Reshaping a nanobody against a concanavalin A-like lectin/glucanase

The surface this nanobody covers combines a short helix, several strands and nearby loops of its target, a concanavalin A-like lectin/glucanase from Dothideomycetes. All structures and outcomes here are computed predictions, untested by experiment.

Target sequence: MFLVLLFAIGVFAQSSHYLFGPSFGIRTYPGNNAIIESFETTLLPGAPTDPPQSRLAIWPGLDTSNGDLIQPIVVSSNELMYTSGCGNPGKGYWCVFASTLHNRGQITGKQAPLAGTEGVHILIKYNPSTKKYDQTVSINGKAVSTLSTSSGKANGFYMQTECQGSHKGVVNAHSYVNTTIILEKPEPGWGLRPTRIINATADKAVTADAGKTWFFKSINIKQSLAPNDYKSN

Starting nanobody: QVQLQESGGGLVQPGGSLRLSCIASGRTSGISRMGWFRQVPGKERTFVSGINWYNGDTYYVNSVKGRFTISRDRAKNTVYLQMNSLKPEDTAVYYCAALAGRGFKTYWGQGTQVTVSS

The two are predicted to dock like this:
């Protein structure tokens, strides 16, 4: 845990500018030896904060053994450079892209606009031939962002809502539907023991193959108020 | 924490070319994107072109597609903008921008003037 936190928040004085809100997941901890081969979900993000402000991000992410965070991101921001790949689509829109956080920097795929009324399909899959995690982000059945990055073994996941400390206002409820996680080996009980539940609910996970494949029908993230419901990590 | 210095601006006739350079210094290890914006007096800065620092993917506003080419040299922490077929409406102060750190803060250079006139 401490080494993973050091990589995720290394010279992480800058993380005092990030606040973390509602979340759900099964994260890395002592005794959790599950390795994720495939992670798939559809995010229904709802509308972003109106008007756009400093960064607000919603993402599913995979923890990895080398400290990388494989995190396709749905983001709202008034920072011009941050959303430039999406043409600054304005009110009611997010910018979405494949992304891996590595060594304090973000490695990203192509950016695409996403209306708050659209869903975004996210697939993260380990490719044994290349030893990379392949991210595919799709809107309406069309891939809009892809990225392949080398990381340590994926050993946890979480859905996270996060914002810069200056972000103020209501963050809408949103959901992840049809989340399917395939582990390297069967791990009985794994999906039934979430380690992170913060202002979130989820249907009980199910498995039909002794814990190799886990399915969550719905993971629901409650509406929250930035910054009051948010805290530094 | 990131400092940006542009160079290469100047006066050029319509149809001419210029190459802008921008060197990043300071805490450059966290740069995720670099790019160029431009500003006409009395108006807001507008996006011109950007480049993904890791994979080299490029982005352009429609008005410069086919005429401008962005590139980077990661070893020199430098981004370039090759501007061909320049038009009077390209006249502006051009600003280098970098998106850096987990906070994705935008850092700005001081600007370099590009003037296209006959």
């Amino acid at each position: 845990m401490f080494l993973v936190l050091l990589f995720a928040i290394g010279v992480f004085a800058q993380s005092s500018h990030y606040l973390f809100g509602p979340s759900f997941g099964i994260r890395t901890y002592p005794g959790n030896n599950a390795i994720i081969e495939s992670f798939e979900t559809t995010l229904l993000p709802g509308a972003p904060t109106d008007p756009p402000q400093s960064r607000l991000a919603i993402w599913p992410g995979l923890d990895t053994s080398n400290g990388d965070l494989i995190q396709p991101i749905v983001v709202s921001s008034n920072e011009l450079m941050y959303t430039s790949g999406c043409g600054n689509p304005g009110k009611g829109y997010w910018c979405v892209f494949a992304s891996t956080l590595h060594n304090r920097g973000q490695i990203t795929g192509k950016q695409a606009p996403l209306a708050g009324t659209e869903g975004v399909h996210i697939l993260i899959k380990y490719n044994p031939s290349t030893k990379k995690y392949d991210q595919t982000v799709s809107i309406n059945g069309k891939a809009v962002s892809t990225l392949s990055t080398s990381s340590g073994k994926a050993n946890g996941f979480y859905m996270q809502t996060e914002c810069q400390g200056s972000h103020k206002g209501v963050v809408n409820a949103h959901s992840y539907v049809n989340t399917t996680i395939i582990l390297e080996k069967p791990e009985p009980g794994w999906g039934l023991r979430p380690t992170r539940i913060i202002n979130a609910t989820a249907d009980k996970a199910v498995t039909a193959d002794a814990g190799k494949t886990w399915f969550f029908k719905s993971i629901n993230i409650k509406q929250s108020l930035a910054p009051n419901d948010y805290k530094s990590n | 924490q990131v400092q940006l210095q542009e160079s290469g601006g100047g006066l050029v006739q319509p149809g001419g070319s210029l190459r802008l350079s921008c060197i990043a210094s300071g805490r450059t290890s966290g740069i995720s994107r670099m790019g160029w914006f431009r500003q006409v007096p009395g108006k807001e800065r507008t996006f011109v072109s950007g480049i993904n620092w890791y994979n080299g993917d490029t982005y352009y506003v429609n008005s410069v597609k086919g005429r401008f080419t962005i590139s980077r040299d990661r070893a020199k922490n430098t981004v370039y903008l090759q501007m061909n077929s320049l038009k009077p409406e390209d006249t502006a102060v051009y600003y280098c921008a970098a998106l850096a750190g987990r906070g994705f803060k935008t850092y700005w250079g001081q600007g370099t003037q590009v003037t296209v006139s006959s």

Numbering runs sequentially along each chain, not by an antibody scheme. The binder's three variable loops, CDR1 to CDR3, all reach the target, while its framework residues Phe37 and Phe47 cover target Leu80, Met81 and Ser84. Every replacement is made in the binder, starting from the baseline, the best design so far. Only improvements are carried forward.

Round 1. The replacement p.Leu99Tyr alters a CDR3 leucine resting on target Met81 and Tyr82. Predicted binding is looser than the baseline's. Tyrosine keeps both neighbours and adds target Glu79, but binder Arg102 leaves target Leu101, so the larger ring may disturb the loop.

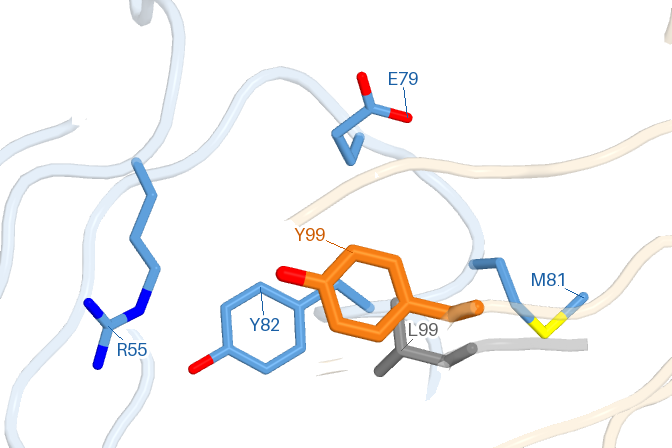
Binder p.Leu99Tyr near target Glu79, Met81 and Tyr82, with the old side chain gray, the new one orange and target residues blue. In every panel, a dashed line is a polar contact in that particular model; a bond that most other predictions lack is treated as absent in the text.

Round 2. Here p.Gly30Tyr, p.Asn52Gln and p.Leu99Lys come together. Gly30 grazes target Arg104 and Gly105, Asn52 hydrogen-bonds to target Thr108, and Leu99 lies against target Met81 and Tyr82. The computed effect on binding is strongly negative. No reliable pose emerges. Placing lysine's charge against a hydrophobic patch could be costly, but the three effects cannot be separated.

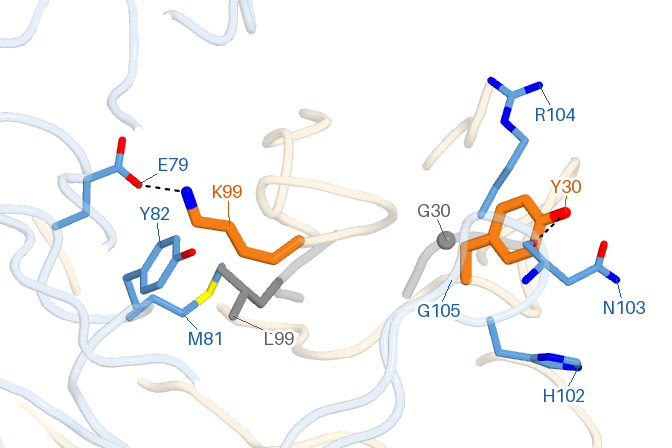
Binder p.Leu99Lys and p.Gly30Tyr with target Met81, Tyr82, Arg104 and Gly105.

Round 3. In CDR2, p.Tyr54Arg exchanges a ring that leans on target Ile107. With arginine in place, modelled binding is far weaker than the baseline's, and the binder's placement is uncertain. A flexible, charged side chain probably makes a poor partner for the nonpolar isoleucine.

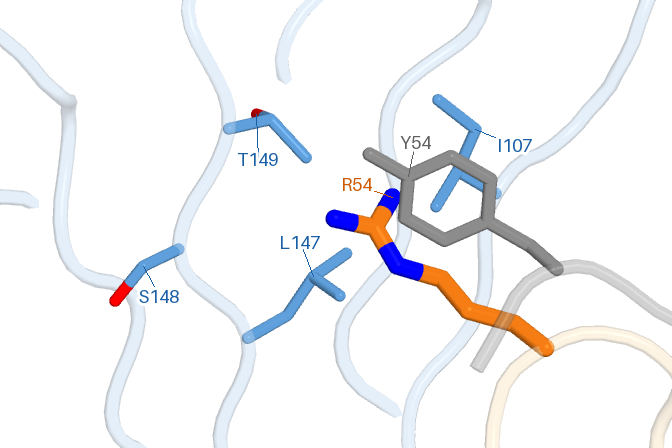
Binder p.Tyr54Arg beside target Ile107 and Leu147.

Round 4. The replacement p.Asn52Thr changes the CDR2 residue that hydrogen-bonds to the backbone and side chain of target Thr108. Predicted association improves, making this the baseline. Threonine only brushes target Thr108 and Gly109, and binder Arg33 loses its bond to target Ser84. However, binder Asp57 now meets target Lys110, and binder Arg102 pairs backbones with target Arg104. The shorter side chain may let the loops settle better.

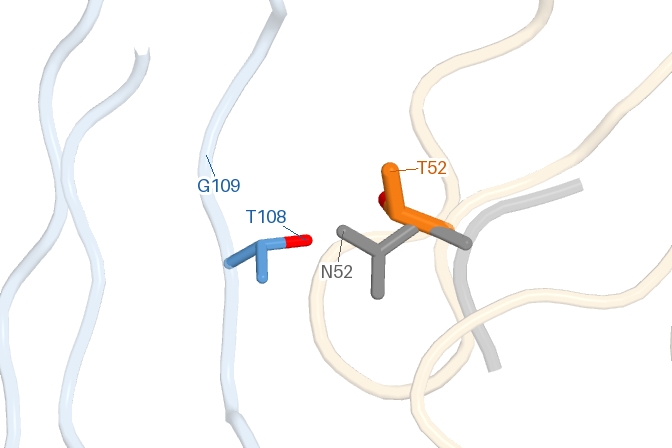
Binder p.Asn52Thr beside target Thr108 and Gly109.

Round 5. This round combines p.Asn55Ser, p.Tyr59Phe and p.Phe104Val. Asn55 skims target Thr108, Gly109, Thr146 and Leu147; Tyr59 touches target Gly85 and bonds to the backbone of target Gln111; Phe104 nestles among target Ile73, Tyr82, Gln106 and Thr108. The trio renders the modelled binder much less sticky. Ser55 makes little contact, Phe59 lacks the bonding hydroxyl, and Val104 moves to target Tyr18 and Gln164. CDR3 gains a salt bridge to target Glu162 but loses bonds to target Arg104 and Tyr18. Valine may be too small to anchor it, though no replacement is isolated.

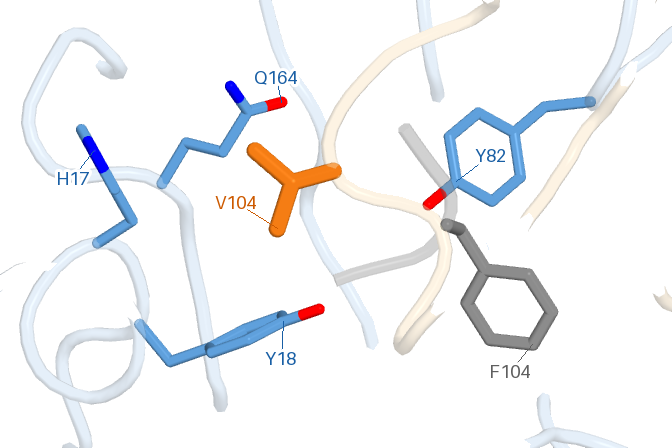
Binder p.Phe104Val with target Tyr18, Tyr82 and Gln164, the old binder laid onto the new pose.

Round 6. With p.Asn55Asp, an acid replaces the amide lying lightly against target Thr108, Gly109, Thr146 and Leu147. Checked in silico, it looks like a major downgrade, with no dependable pose. The two side chains are alike in shape, so the added charge or the lost hydrogen-bond donor is the likely cause.

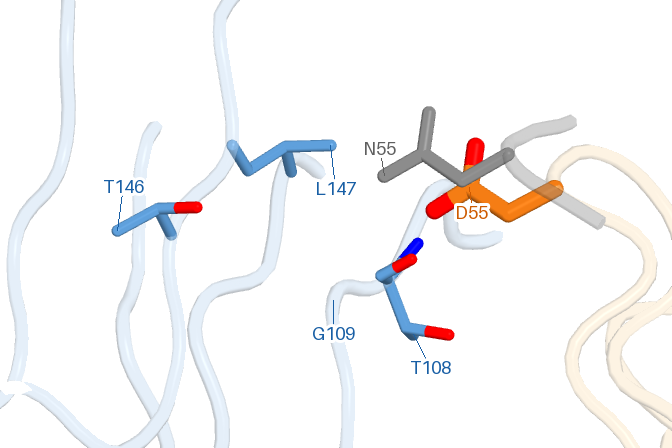
Binder p.Asn55Asp among target Thr108, Gly109, Thr146 and Leu147.

Round 7. The replacement p.Thr106Ser trims a methyl group from a CDR3 residue that bonds to target Glu79 and rests on target Met81. Predicted binding is on par with the baseline, so threonine stays. Serine scarcely reaches either partner, suggesting that those contacts contribute little.

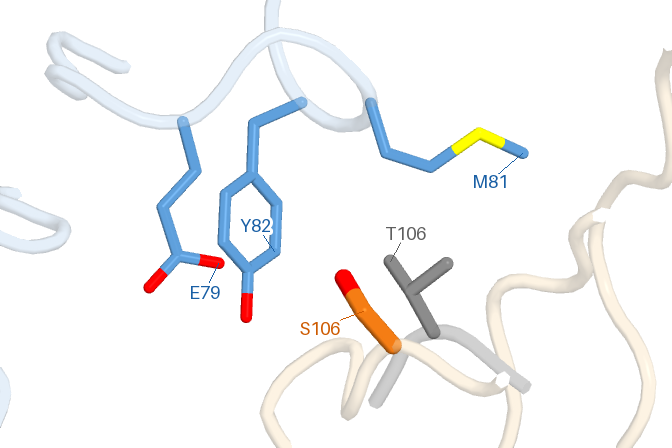
Binder p.Thr106Ser near target Glu79, Met81 and Tyr82.

Round 8. Next come p.Arg27Tyr, p.Tyr54Ile and p.Asn55Tyr. Arg27 sits near the similarly charged target Arg104, Tyr54 covers target Ile107, and Asn55 grazes the target around Thr108 and Leu147. The predicted effect on binding is sharply negative. Without a trustworthy pose, contacts offer no explanation, although positions 54 and 55 have each appeared sensitive alone.

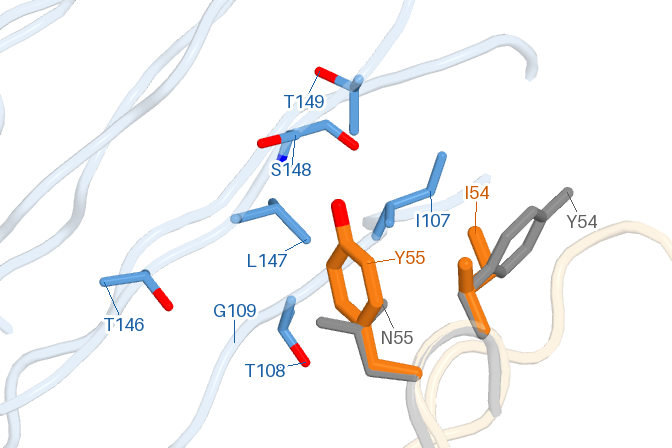
Binder p.Asn55Tyr and p.Tyr54Ile, laid onto the earlier pose, with target Ile107, Thr108, Thr146 and Leu147.

Round 9. This variant carries p.Gly30Asn, p.Gly103Tyr and p.Phe104Ile. Gly30 skims target Gly105 and Gln106, the Gly103 backbone bonds to target Tyr18, and Phe104 contacts target Ile73, Tyr82, Gln106 and Thr108. With all three in place, computed binding is stronger, and they enter the baseline. Tyr103 lies against target Tyr18, while Ile104 retains target Tyr82 and Gln106 and bonds through its backbone to target Arg55. Asn30 remains peripheral, and binder Ser32 gains a bond to the target's Gln106 backbone. A better CDR3 fit is plausible, but the credit belongs to the set.

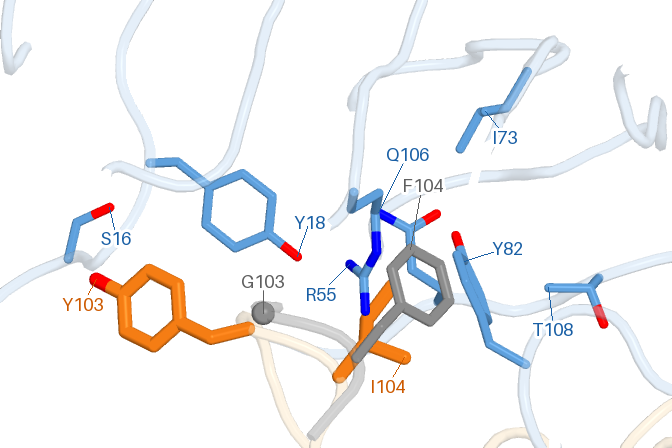
Binder p.Phe104Ile and p.Gly103Tyr with target Tyr18, Arg55, Tyr82 and Gln106.

Round 10. In CDR1, p.Arg33Asn shortens a residue that bonds to the backbone of target Tyr82 and leans on target Gln111. Modelled association seems to hold, and the baseline stands. Asn33 bonds to target Thr108 instead; binder Thr106 gains a bond to target Glu79, while binder Ser32 loses its bond to target Gln106. Gains and losses probably cancel.

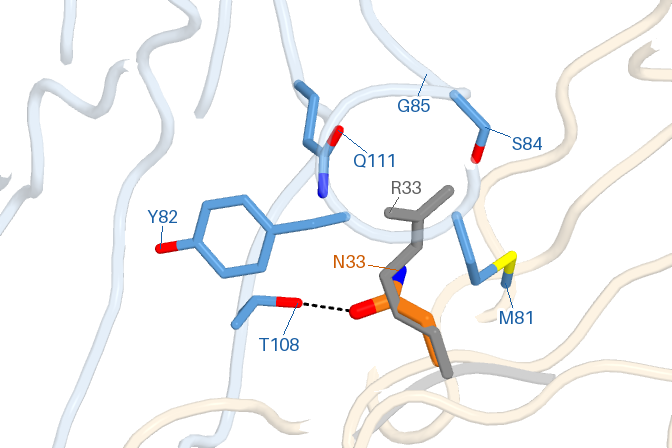
Binder p.Arg33Asn near target Tyr82, Thr108 and Gln111.

Round 11. The replacements are p.Asn30Arg, p.Gly101Tyr and p.Arg102Trp. Asn30 and Gly101 brush the target around Arg104 and Gly105, while Arg102 rests on target Arg104 and pairs with its backbone. Together they make the binder far less sticky in the prediction. The pose shifts: Tyr101 engages target Tyr18, Leu101 and Gln106, Trp102 makes only faint contact, and Arg30 finds no stable partner. Binder Tyr103 leaves target Tyr18. The added bulk may force CDR3 to rearrange, though no single replacement can be blamed.

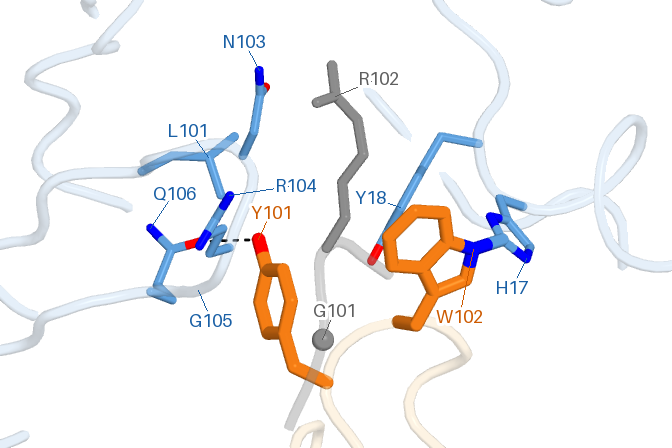
Binder p.Gly101Tyr and p.Arg102Trp with target Tyr18, Leu101, Arg104 and Gln106.

Round 12. With p.Asn30Glu, an acid takes a position grazing target Asn103, Arg104 and Gly105. In silico this looks like a wash, so asparagine stays. Glutamate reaches target Arg104 without forming a salt bridge. Binder Leu99 loses target Tyr82 and binder Ile104 loses its bond to target Arg55, perhaps offsetting any gain.

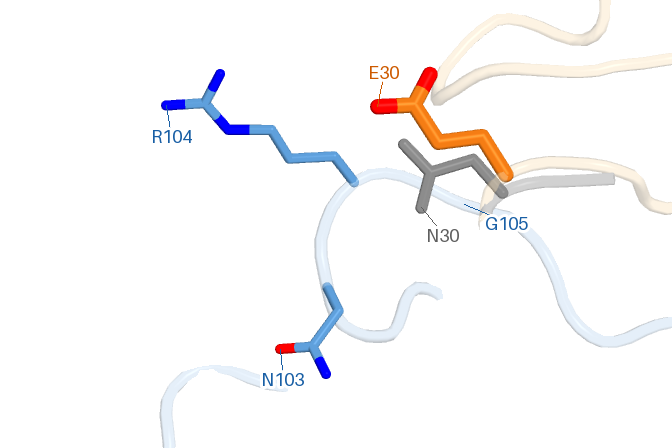
Binder p.Asn30Glu beside target Asn103, Arg104 and Gly105.

Round 13. The replacement p.Arg27Asp reverses the charge of a CDR1 residue with no persistent target contact in this baseline. Predicted binding is about as tight as before, and arginine remains. Asp27 forms a salt bridge with target Arg104, but at the interface's edge, competition from water may leave little net benefit.

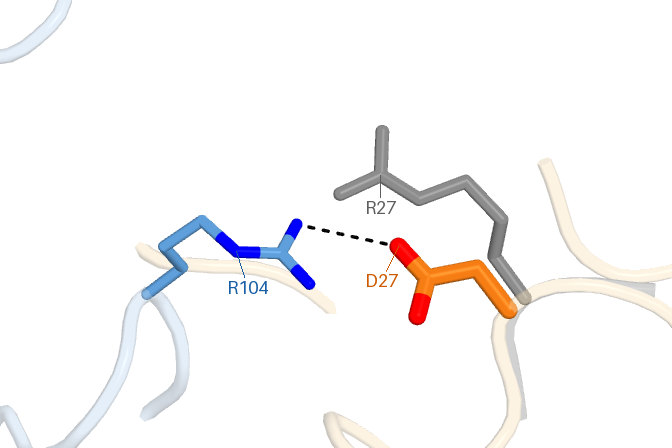
Binder p.Arg27Asp near target Arg104.

Round 14. In CDR3, p.Ile104Met replaces a branched side chain touching target Tyr82 and Gln106. The computed effect on binding is positive, and methionine joins the baseline. It keeps those contacts and the backbone bond to target Arg55, and also reaches target Phe97 and Thr108. Its longer, flexible chain probably fills this recess more fully.

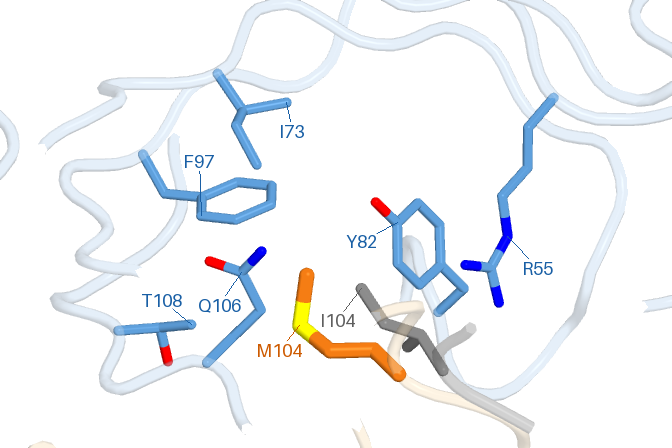
Binder p.Ile104Met among target Arg55, Tyr82, Phe97, Gln106 and Thr108.

Round 15. The replacement p.Arg27Trp removes a positive charge that again lies near target Arg104. With tryptophan in place, expected binding is about the same, leaving the baseline unchanged. The ring finds no lasting partner. As with aspartate, the result suggests that repulsion here costs little.

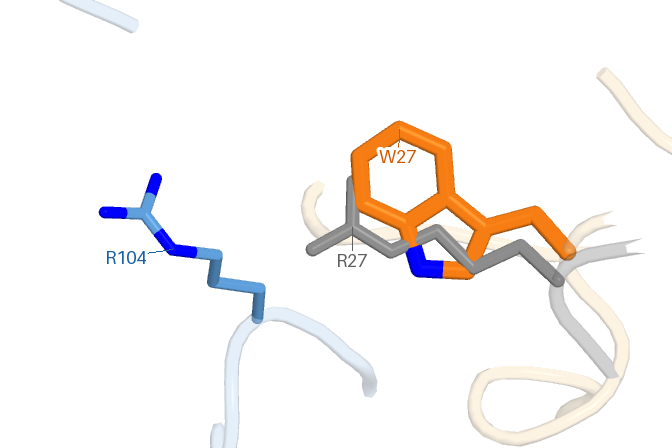
Binder p.Arg27Trp near target Arg104.

Round 16. In CDR2, p.Asn55Pro changes a residue that now hydrogen-bonds to the backbone of target Thr146. Predicted association deteriorates greatly. Proline cannot donate that bond and only skims target Thr108 and Leu147, while binder Tyr54 loses target Leu147. Since aspartate also fares poorly, the amide may matter, and proline's rigidity may further distort the loop.

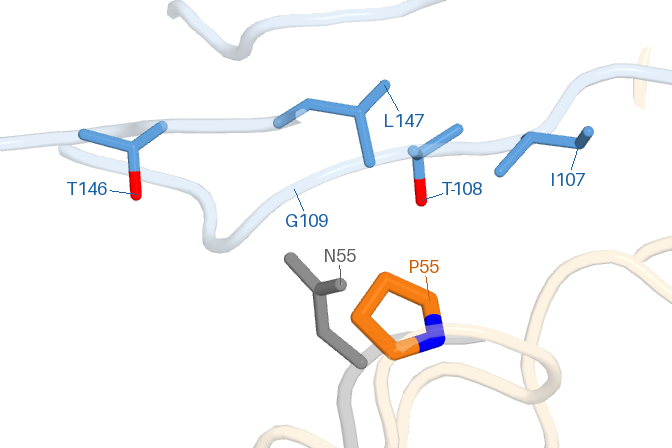
Binder p.Asn55Pro with target Thr108, Thr146 and Leu147.

Round 17. The replacement p.Arg33Gln alters a residue bonded to target Gln111 and to the backbones of target Met81 and Tyr82. It leaves the modelled binder no more or less sticky, so arginine stays. Gln33 bonds to target Thr108 and Gln111. Binder Tyr103 gains a bond to target Glu162 as binder Met104 loses its bond to target Arg55, apparently another even trade.

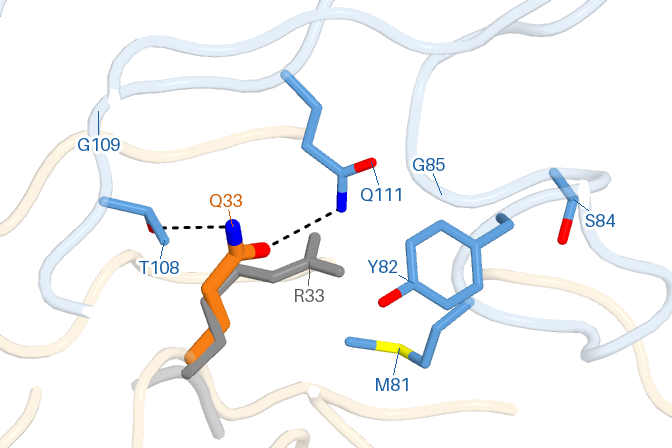
Binder p.Arg33Gln near target Met81, Tyr82, Thr108 and Gln111.

The best design is the baseline from round 14, predicted to bind far better than the start. It carries p.Gly30Asn, p.Asn52Thr, p.Gly103Tyr and p.Phe104Met.

Final nanobody: QVQLQESGGGLVQPGGSLRLSCIASGRTSNISRMGWFRQVPGKERTFVSGITWYNGDTYYVNSVKGRFTISRDRAKNTVYLQMNSLKPEDTAVYYCAALAGRYMKTYWGQGTQVTVSS

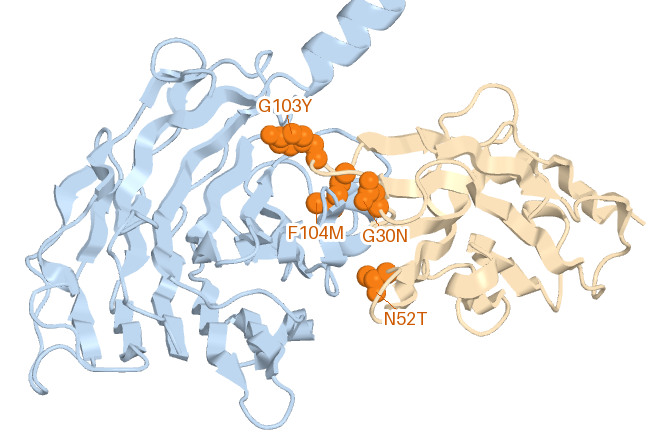
The whole final complex, with the target pale blue, the binder pale orange and side chains that differ from the start as orange spheres.

Against this target, the predictions favor a close-fitting CDR3. That means a flexible hydrophobic residue at binder position 104 reaching target Tyr82 and Phe97, and leucine at 99 over target Met81 and Tyr82. An aromatic ring at binder position 103 against target Tyr18 also appears suitable, although it is never tested alone. In CDR2, they favor compact threonine at 52, tyrosine at 54 over target Ile107 and Leu147, and a neutral amide at 55 beside the target's Thr146 backbone.

The modelled binder is more tolerant elsewhere: position 33 accepts polar amides, 106 accepts serine, and single replacements at 27 and 30 change little, even when they offer target Arg104 an opposite charge. The predictions argue against arginine at 54, aspartate or proline at 55, a larger ring at 99, and the combinations that shrink 104 to valine or crowd 101 and 102 with aromatic side chains.